A nanobody against an Aeromonadaceae universal stress protein

The surface that the nanobody covered on this Aeromonadaceae universal stress protein ran along one face of a helix and onto the neighbouring loops, mixing aromatic and aliphatic side chains with glutamines and basic residues. All structures here were computed, and every verdict on binding came from prediction rather than measurement.

Target sequence: MFKEILLPLDFEHQDLYAQVVESALRLCHPEGRIHLLYVNPSRVHHAAAPFYSEELLKKQDQAIRDRLEEFMQHHIPAEHRGRLETRHGVVYDTILARAKKLAVNLIIMPASRPGAETYLLGSNSSKVVRHADCAVLVVR

Starting nanobody: QLQLVESGGGLVQAGGSMRLSCAASRNILAYIIGWHRQAPGKQRELVAKIFLLRTEYADSVKGRFTISRDNTKNTVYLQMNSLKVEDTAVYYCAAIELFSDTKYWGQGTQVTVSS

In silico complex, binder last:
């Protein structure tokens, strides 16, 4: 049973979210918390930044946050709701930093899938497994 | 419910260009938007998709097709250049809601490329 669980969510593994949530709820301590994190990698690609206003990017961040809030409310029982966070940066690095800051003892991630976008996020789970200071569960 | 309406299809000569539009009934900032096509007797295939600043294309259209978006109009475009007869298909706009398994489809628009 884990008291502090981190669920890093992404847009490439949406078909695995039911299994990720089920695993989190089965492994969550009765007094435990489940934290949601989305890492937006888009701001690391500066070549496209001149075509988007800062205001538009903020609106997109808010829309993503609203979707993450709905996910929390729909899937996570109120007694287990932890932090809900959005960040910009290198995905695996940000996951590891937030896991340390929140003192989580379990990270639950979907397995990688073939494909350009799926492949990129698959390398993130591999790097998280290699470098995390806590348990990591990879859901297939 | 998100509504998607495709427009811009029609008849075009091989080597020509055409732009498809997909108008969404609401804000699309937290959706993965894509274009799919289905030729007669074939399976529906992904042509291009866009989320934020990232795009992906089928190998058969790389360098000829460009997907783009106008978030102020809730509209996604597919610019199709150097069209070939094998590009003839019904083109569908699709949207996948972020952090959800919900998928929305438009009605489709016919693209016909004549030799």

Numbering ran sequentially along each chain, without an antibody scheme. At the start, the binder's CDR3 placed Phe99 among target Leu9, Tyr38, Ile64, Leu68 and Phe71, while binder Glu97 formed a salt bridge with target Arg67. Binder Ile32, Phe51 and Leu98 gathered around target Phe11. Each mutant was made from the running best and compared with it, and its mutations were kept only if predicted binding improved.

The first mutant combined p.Leu29Val with p.Leu53Pro and was predicted to bind far worse. In CDR1, Leu29 had rested against target Lys59 and Gln60, while Leu53 in CDR2 had met target Ala48 and Tyr52. Both replacements shortened the side chain, and proline also restricted the backbone, but no reliable pose emerged to show what mattered.

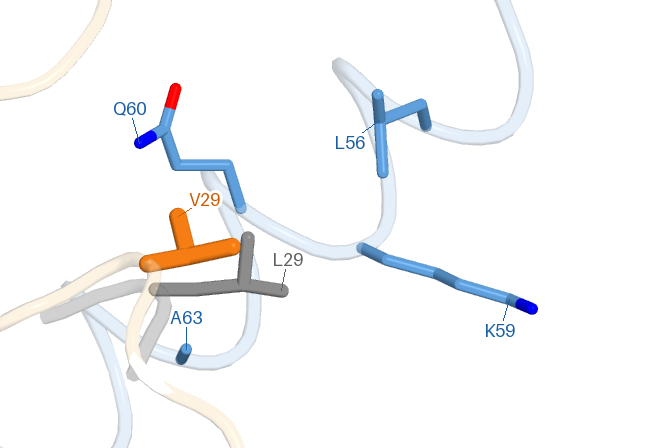
Binder p.Leu29Val overlaid on the earlier pose near target Lys59 and Gln60, with the old side chain gray, the new one orange and target residues blue. Each close-up shows one of several predicted models, with close polar atoms joined by dashes; only those that persist from model to model count as bonds in the text.

With p.Leu29Val, p.Leu53Pro and p.Ile96Gln together, predicted affinity rose, and this mutant became the running best. Binder Val29 stayed against target Gln60, Pro53 met target Pro41, Ser42 and Tyr52, and binder Phe51 gained target Gln60 and Ile64. Only p.Ile96Gln separated this mutant from the previous one, so it made the difference in this background. The contacts did not explain why, since both isoleucine and glutamine at this CDR3 position merely grazed target Gln14.

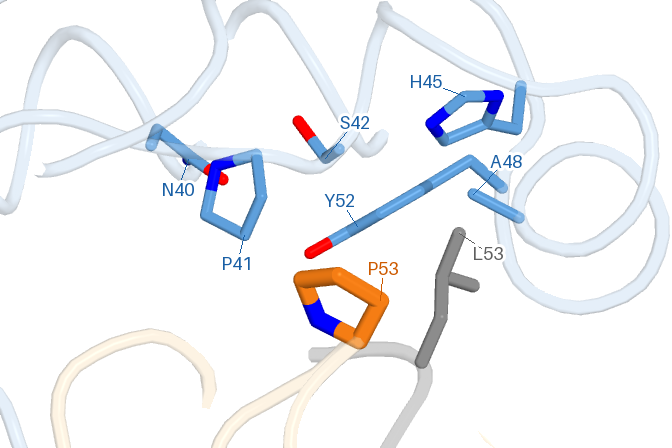
Binder p.Leu53Pro beside target Pro41, Ser42, Ala48 and Tyr52.

A mutant carrying p.Leu52Met, p.Pro53Asn and p.Leu98Phe was predicted to bind much worse and could not be placed with confidence. Binder Leu52 had lain against target Phe51 and Tyr52, and Leu98 had held target Arg67 through packing and a backbone hydrogen bond. A looser CDR2 or a ring too bulky for CDR3 could have been responsible.

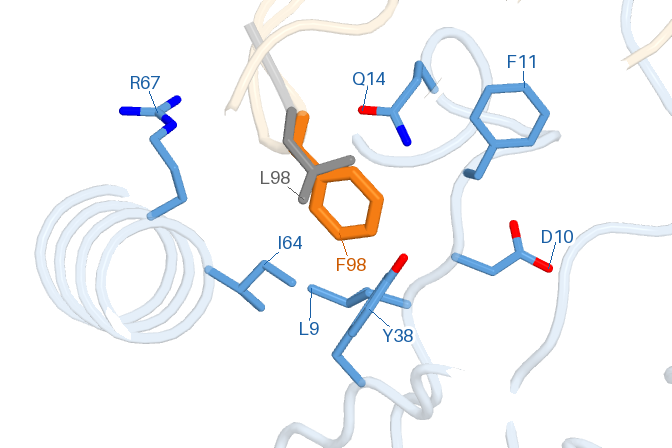
Binder p.Leu98Phe overlaid on the earlier pose, near target Phe11, Tyr38, Ile64 and Arg67.

Predicted affinity after p.Ile32Ala and p.Lys49Asn fell sharply. Both original side chains had touched target Phe11, and Ile32 had also reached target Gln14. Shortening them together probably removed nonpolar cover from the aromatic ring, although the modelled complex was too uncertain to confirm this.

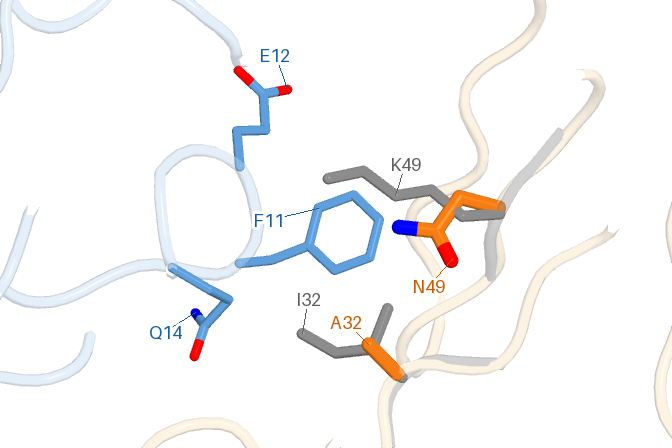
Binder p.Ile32Ala and p.Lys49Asn superimposed on the earlier pose, with target Phe11, Glu12 and Gln14.

The pair p.Val29Trp and p.Leu52Ile left predicted binding about the same, so the running best stood. Binder Trp29 lay against target Leu56 and Lys59 instead of Gln60. Binder Ile52 kept target Tyr52 and the backbone hydrogen bond to Gln60, but lost the bond to Tyr52 and traded target Phe51 for Leu56. Gains and losses apparently balanced, and position 29 seemed to have room for a large ring.

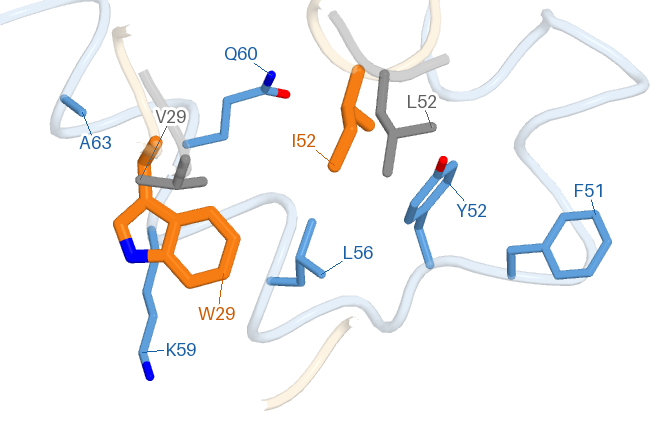
Binder p.Val29Trp and p.Leu52Ile among target Tyr52, Leu56, Lys59 and Gln60.

Introducing p.Ile32Tyr and p.Pro53Phe gave a mutant predicted to bind far worse, with no dependable pose. Binder Ile32 had fitted against target Phe11 and Gln14, and Pro53 against target Pro41, Ser42 and Tyr52. Either site may have lacked space for an aromatic replacement.

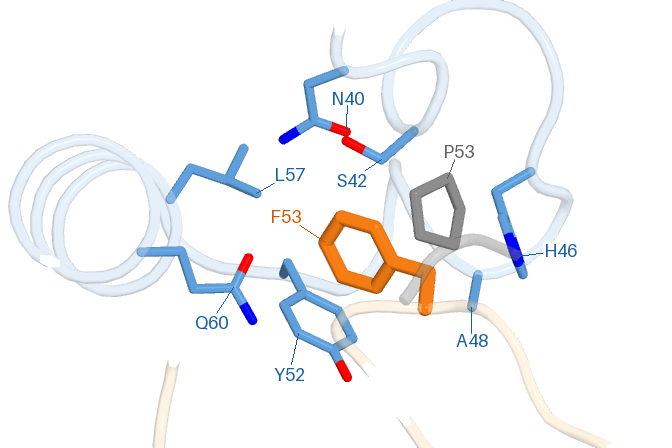
Binder p.Pro53Phe with target Ser42, His46, Ala48 and Tyr52.

When p.Pro53Thr was paired with p.Phe99Ile, predicted affinity dropped steeply. The ring of binder Phe99 had occupied a largely hydrophobic pocket formed by target Leu9, Tyr17, Tyr38, Arg67, Leu68 and Phe71. A shorter, branched isoleucine would probably fill it poorly, but the mutant had no trustworthy pose, and losing the proline may also have contributed.

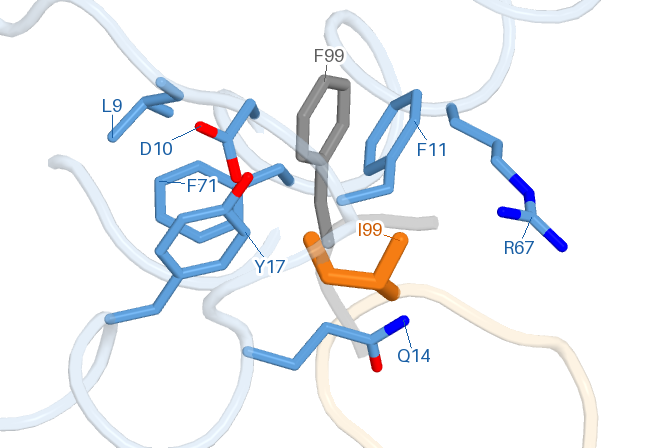
Binder p.Phe99Ile near target Leu9, Tyr17, Arg67 and Phe71.

The mutant with p.Ile32Ser and p.Glu56Asp was predicted to bind worse. Binder Ser32 still touched target Phe11 but no longer Gln14, and binder Lys49 and Arg54 both came away from Phe11. Aspartate at binder position 56 left a negative charge near target Glu12, as glutamate had. Thinner cover over Phe11, with the repulsion unrelieved, was a plausible cause.

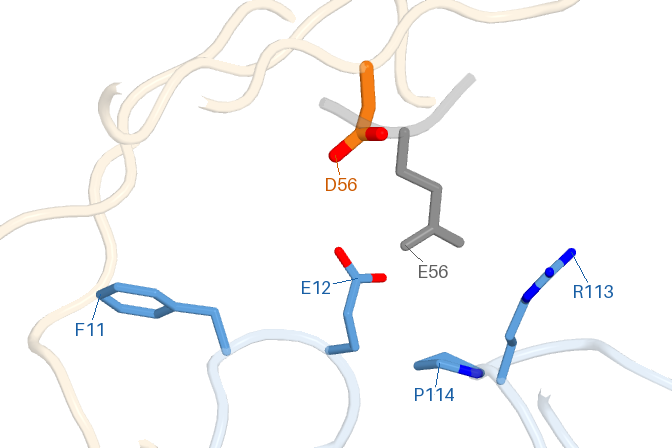
Binder p.Glu56Asp beside target Phe11, Glu12 and Arg113.

Together, p.Lys49Val, p.Leu52Trp and p.Pro53Val caused a large fall in predicted affinity. These CDR2 positions had contacted target Phe11, Pro41, Phe51 and Tyr52, with the Leu52 backbone hydrogen bonded to target Tyr52 and Gln60. Tryptophan may have crowded that arrangement, but without a credible pose its effect could not be told from those of the valines.

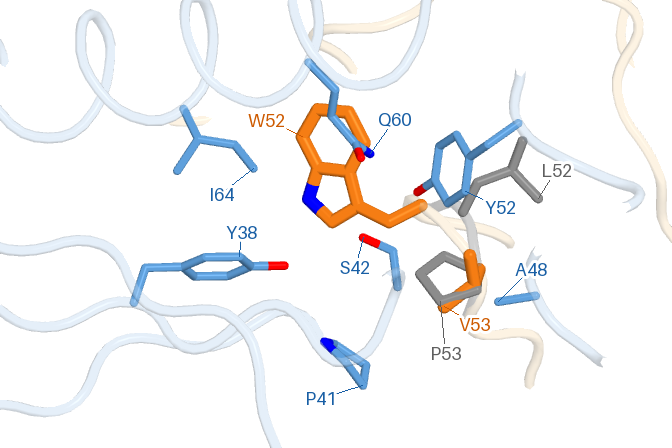
Binder p.Leu52Trp and p.Pro53Val overlaid on the earlier pose, near target Pro41, Tyr52 and Gln60.

Combining p.Ile32Thr with p.Leu52Ala lowered predicted affinity. Binder Thr32 hydrogen bonded to target Gln14 but gave up the packing against Phe11. Binder Ala52 kept target Tyr52 and the backbone bond to Gln60, while losing target Phe51 and the backbone bond to Tyr52. The new polar contact apparently did not repay what the two smaller residues surrendered.

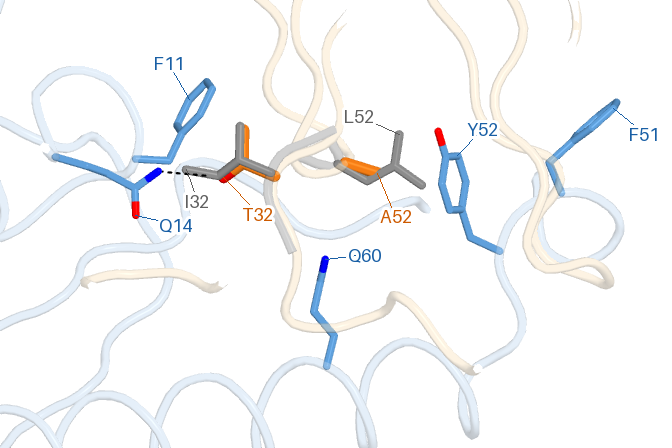
Binder p.Ile32Thr and p.Leu52Ala with target Phe11, Gln14, Phe51 and Tyr52.

The mutant bearing p.Pro53Leu and p.Glu97Arg was predicted to bind much worse, and its position on the target was unresolved. Binder Glu97 had formed a salt bridge with target Arg67, so arginine would have put like charges side by side. That was a likely penalty, though it was not separated from the return of leucine at binder position 53.

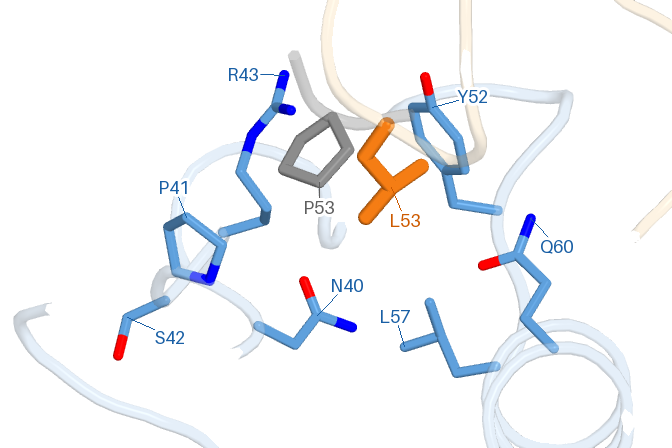
Binder p.Pro53Leu near target Pro41, Ser42 and Tyr52.

With p.Ile50Met and p.Leu98Lys, predicted affinity fell a long way, and no convincing complex emerged. Binder Ile50 had made no consistent target contact, so any effect there was probably indirect. Binder Leu98 had lain against target Arg67, where lysine would have brought a positive charge next to another.

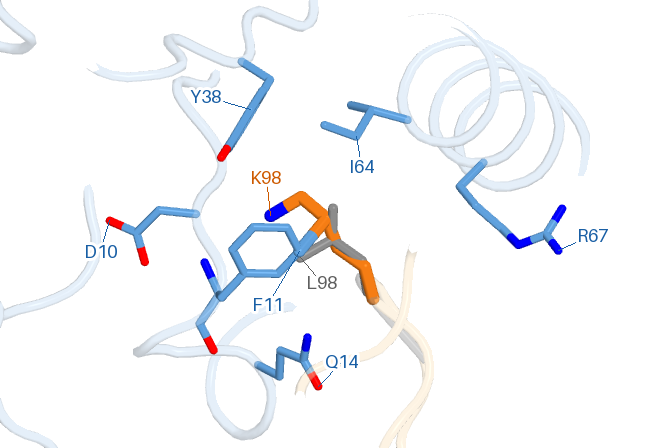
Binder p.Leu98Lys among target Phe11, Tyr38, Ile64 and Arg67.

The CDR1 mutant with p.Tyr31Asp and p.Ile32Leu was predicted to bind better and became the running best. Binder Tyr31 had lacked a lasting contact, whereas Asp31 formed a salt bridge with target Arg67. Binder Leu32 kept a hydrophobic side chain on target Phe11, though it let go of Gln14. Elsewhere, binder Val29 gained a backbone hydrogen bond to target Gln60, and Pro53 left target Pro41 and Ser42 to sit by His46, Ala49 and Tyr52. The salt bridge was the most evident explanation, even with binder Arg26 now near the same target arginine, but neither mutation was tried alone.

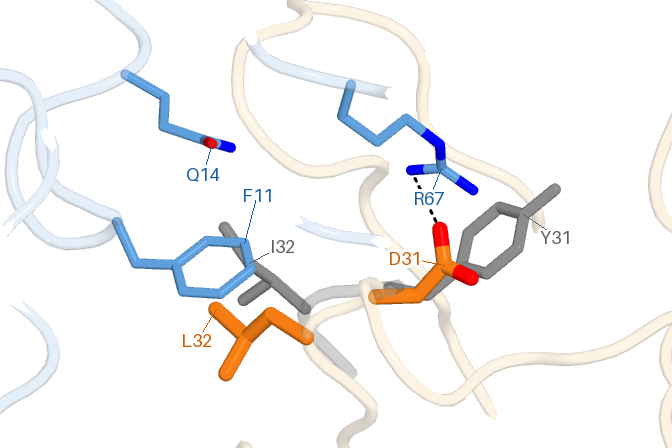
Binder p.Tyr31Asp and p.Ile32Leu with target Phe11, Gln14 and Arg67.

On that background, p.Pro53Leu and p.Arg54Gln reduced predicted affinity. Binder Leu53 retained target Tyr52 but lost Ala49 and the backbone hydrogen bond to His46. Binder Arg54 had also leaned on target His46, whereas Gln54 only brushed target Glu12 and Pro41. Release of the histidine may have been the cost, along with binder Ala30 slipping off target Arg67.

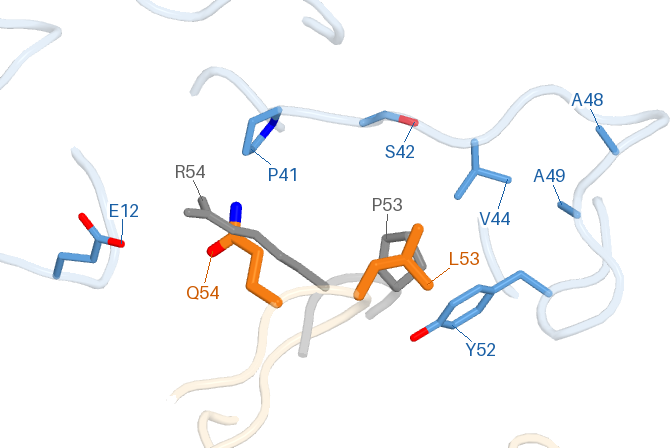
Binder p.Pro53Leu and p.Arg54Gln near target Glu12, Pro41, Ala49 and Tyr52.

A mutant uniting p.Phe51Ile, p.Pro53Gln and p.Phe99Leu was predicted to bind far worse, and its pose shifted. Binder Ile51 kept target Phe11 but no longer reached Gln60 or Ile64, and Gln53 held only target Tyr52. Binder Leu99 stayed against target Arg67, Leu68 and Phe71 and picked up Phe11, but lost Leu9, Tyr38 and Ile64. The aliphatic replacements seemed unable to span the surfaces that the rings had bridged.

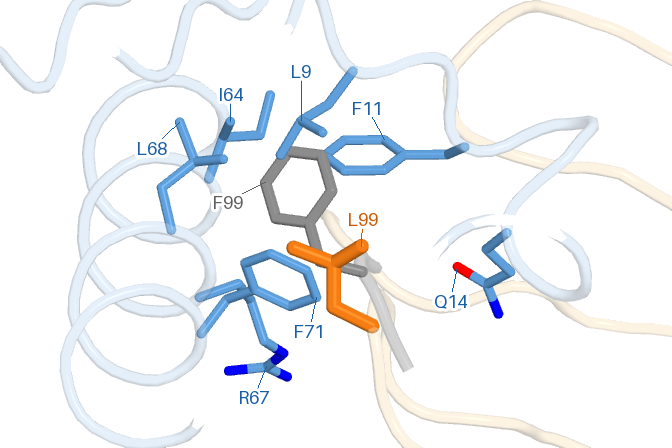
Binder p.Phe99Leu among target Leu9, Phe11, Ile64, Leu68 and Phe71.

After p.Asp31Ile and p.Arg54Ser, predicted affinity fell heavily. Binder Ile31 found nothing to replace the salt bridge with target Arg67, and neighbouring Ala30 lost its hold on that arginine too. Binder Ser54 left target His46 and scarcely reached Pro41. The result supported a role for the acid at position 31, without isolating it.

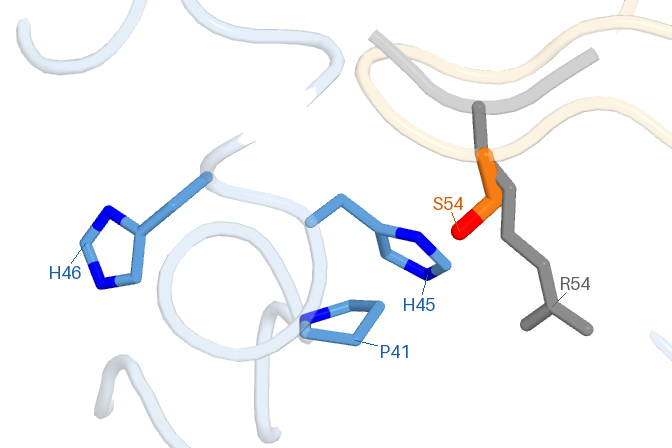
Binder p.Arg54Ser beside target Pro41, His45 and His46.

The combination of p.Leu52Tyr, p.Phe99Ile and p.Asp101Leu was predicted to bind worse. The binder's new tyrosine lay against target Leu56 and Leu57 and hydrogen bonded to the Ser53 backbone, while binder Leu101 gained target Phe11, Gln14 and Tyr17. Binder Ile99, however, kept only target Arg67 and Phe71 and lost its backbone bond to Gln14. The underfilled pocket probably outweighed the additions.

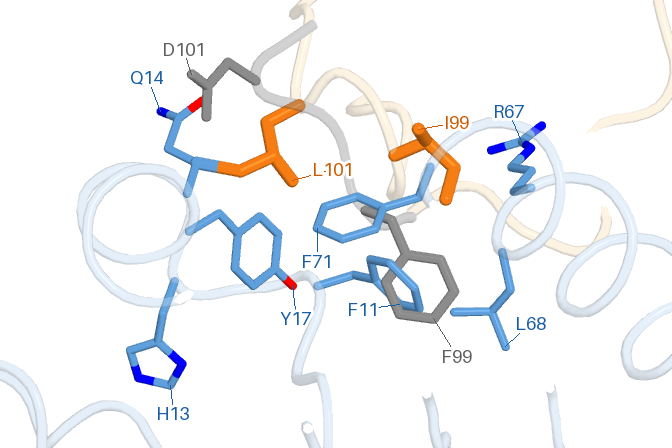
Binder p.Phe99Ile and p.Asp101Leu with target Phe11, Gln14, Tyr17, Arg67 and Phe71.

With p.Leu98Ile and p.Asp101Gly in CDR3, predicted affinity rose, giving a new running best. Binder Leu98 had touched target Phe11 and Ile64, whereas Ile98 met Phe11, Tyr38 and Arg67. Binder position 101 only skimmed target Gln14 before and after, and binder Ser100 lost its backbone bond to that glutamine. Isoleucine's branching may have suited the site, or glycine may have let the loop settle differently.

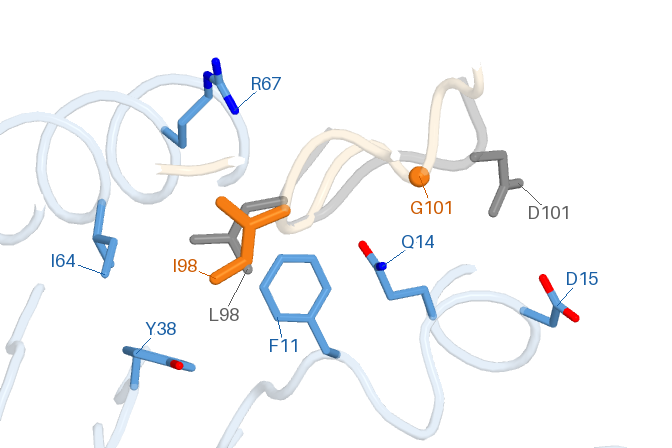
Binder p.Leu98Ile and p.Asp101Gly near target Phe11, Gln14, Tyr38 and Arg67.

That mutant was the best overall, with a confidently modelled interface, and was predicted to bind far better than the starting nanobody. It carried p.Leu29Val, p.Tyr31Asp, p.Ile32Leu, p.Leu53Pro, p.Ile96Gln, p.Leu98Ile and p.Asp101Gly.

Final nanobody: QLQLVESGGGLVQAGGSMRLSCAASRNIVADLIGWHRQAPGKQRELVAKIFLPRTEYADSVKGRFTISRDNTKNTVYLQMNSLKVEDTAVYYCAAQEIFSGTKYWGQGTQVTVSS

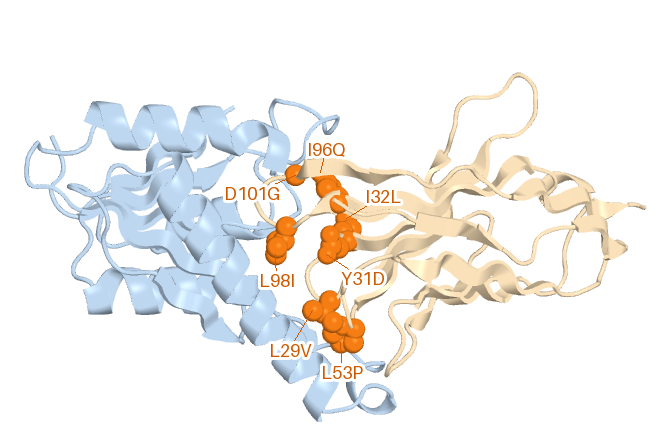
The whole final complex, with the target pale blue, the binder pale orange and side chains that differ from the start as orange spheres.

The predictions favored a hydrophobic centre, with binder Phe99 in the pocket lined by target Leu9, Tyr38, Ile64, Leu68 and Phe71. Around target Phe11, they favored phenylalanine at binder position 51 and leucine or isoleucine at 32 and 98. Target Arg67 was best served by acidic neighbours, binder Asp31 and Glu97, with Asp31 holding the final salt bridge. In CDR2, the preferred run of Leu52, Pro53 and Arg54 covered target His46, Tyr52 and Leu56, while the backbones of binder Val29 and Leu52 bonded to target Gln60. Binder Gln96 was favored for reasons the contacts did not reveal.

The predictions went against mutants that removed the ring at binder position 99, put a small, polar or aromatic residue at 32, placed a positive charge at 97 or 98, or replaced Asp31, Pro53 or Arg54. Because those mutations always came with others, the firmer lessons were the recurring ones: keep the pocket filled, cover target Phe11 with nonpolar side chains, and offer target Arg67 a negative charge.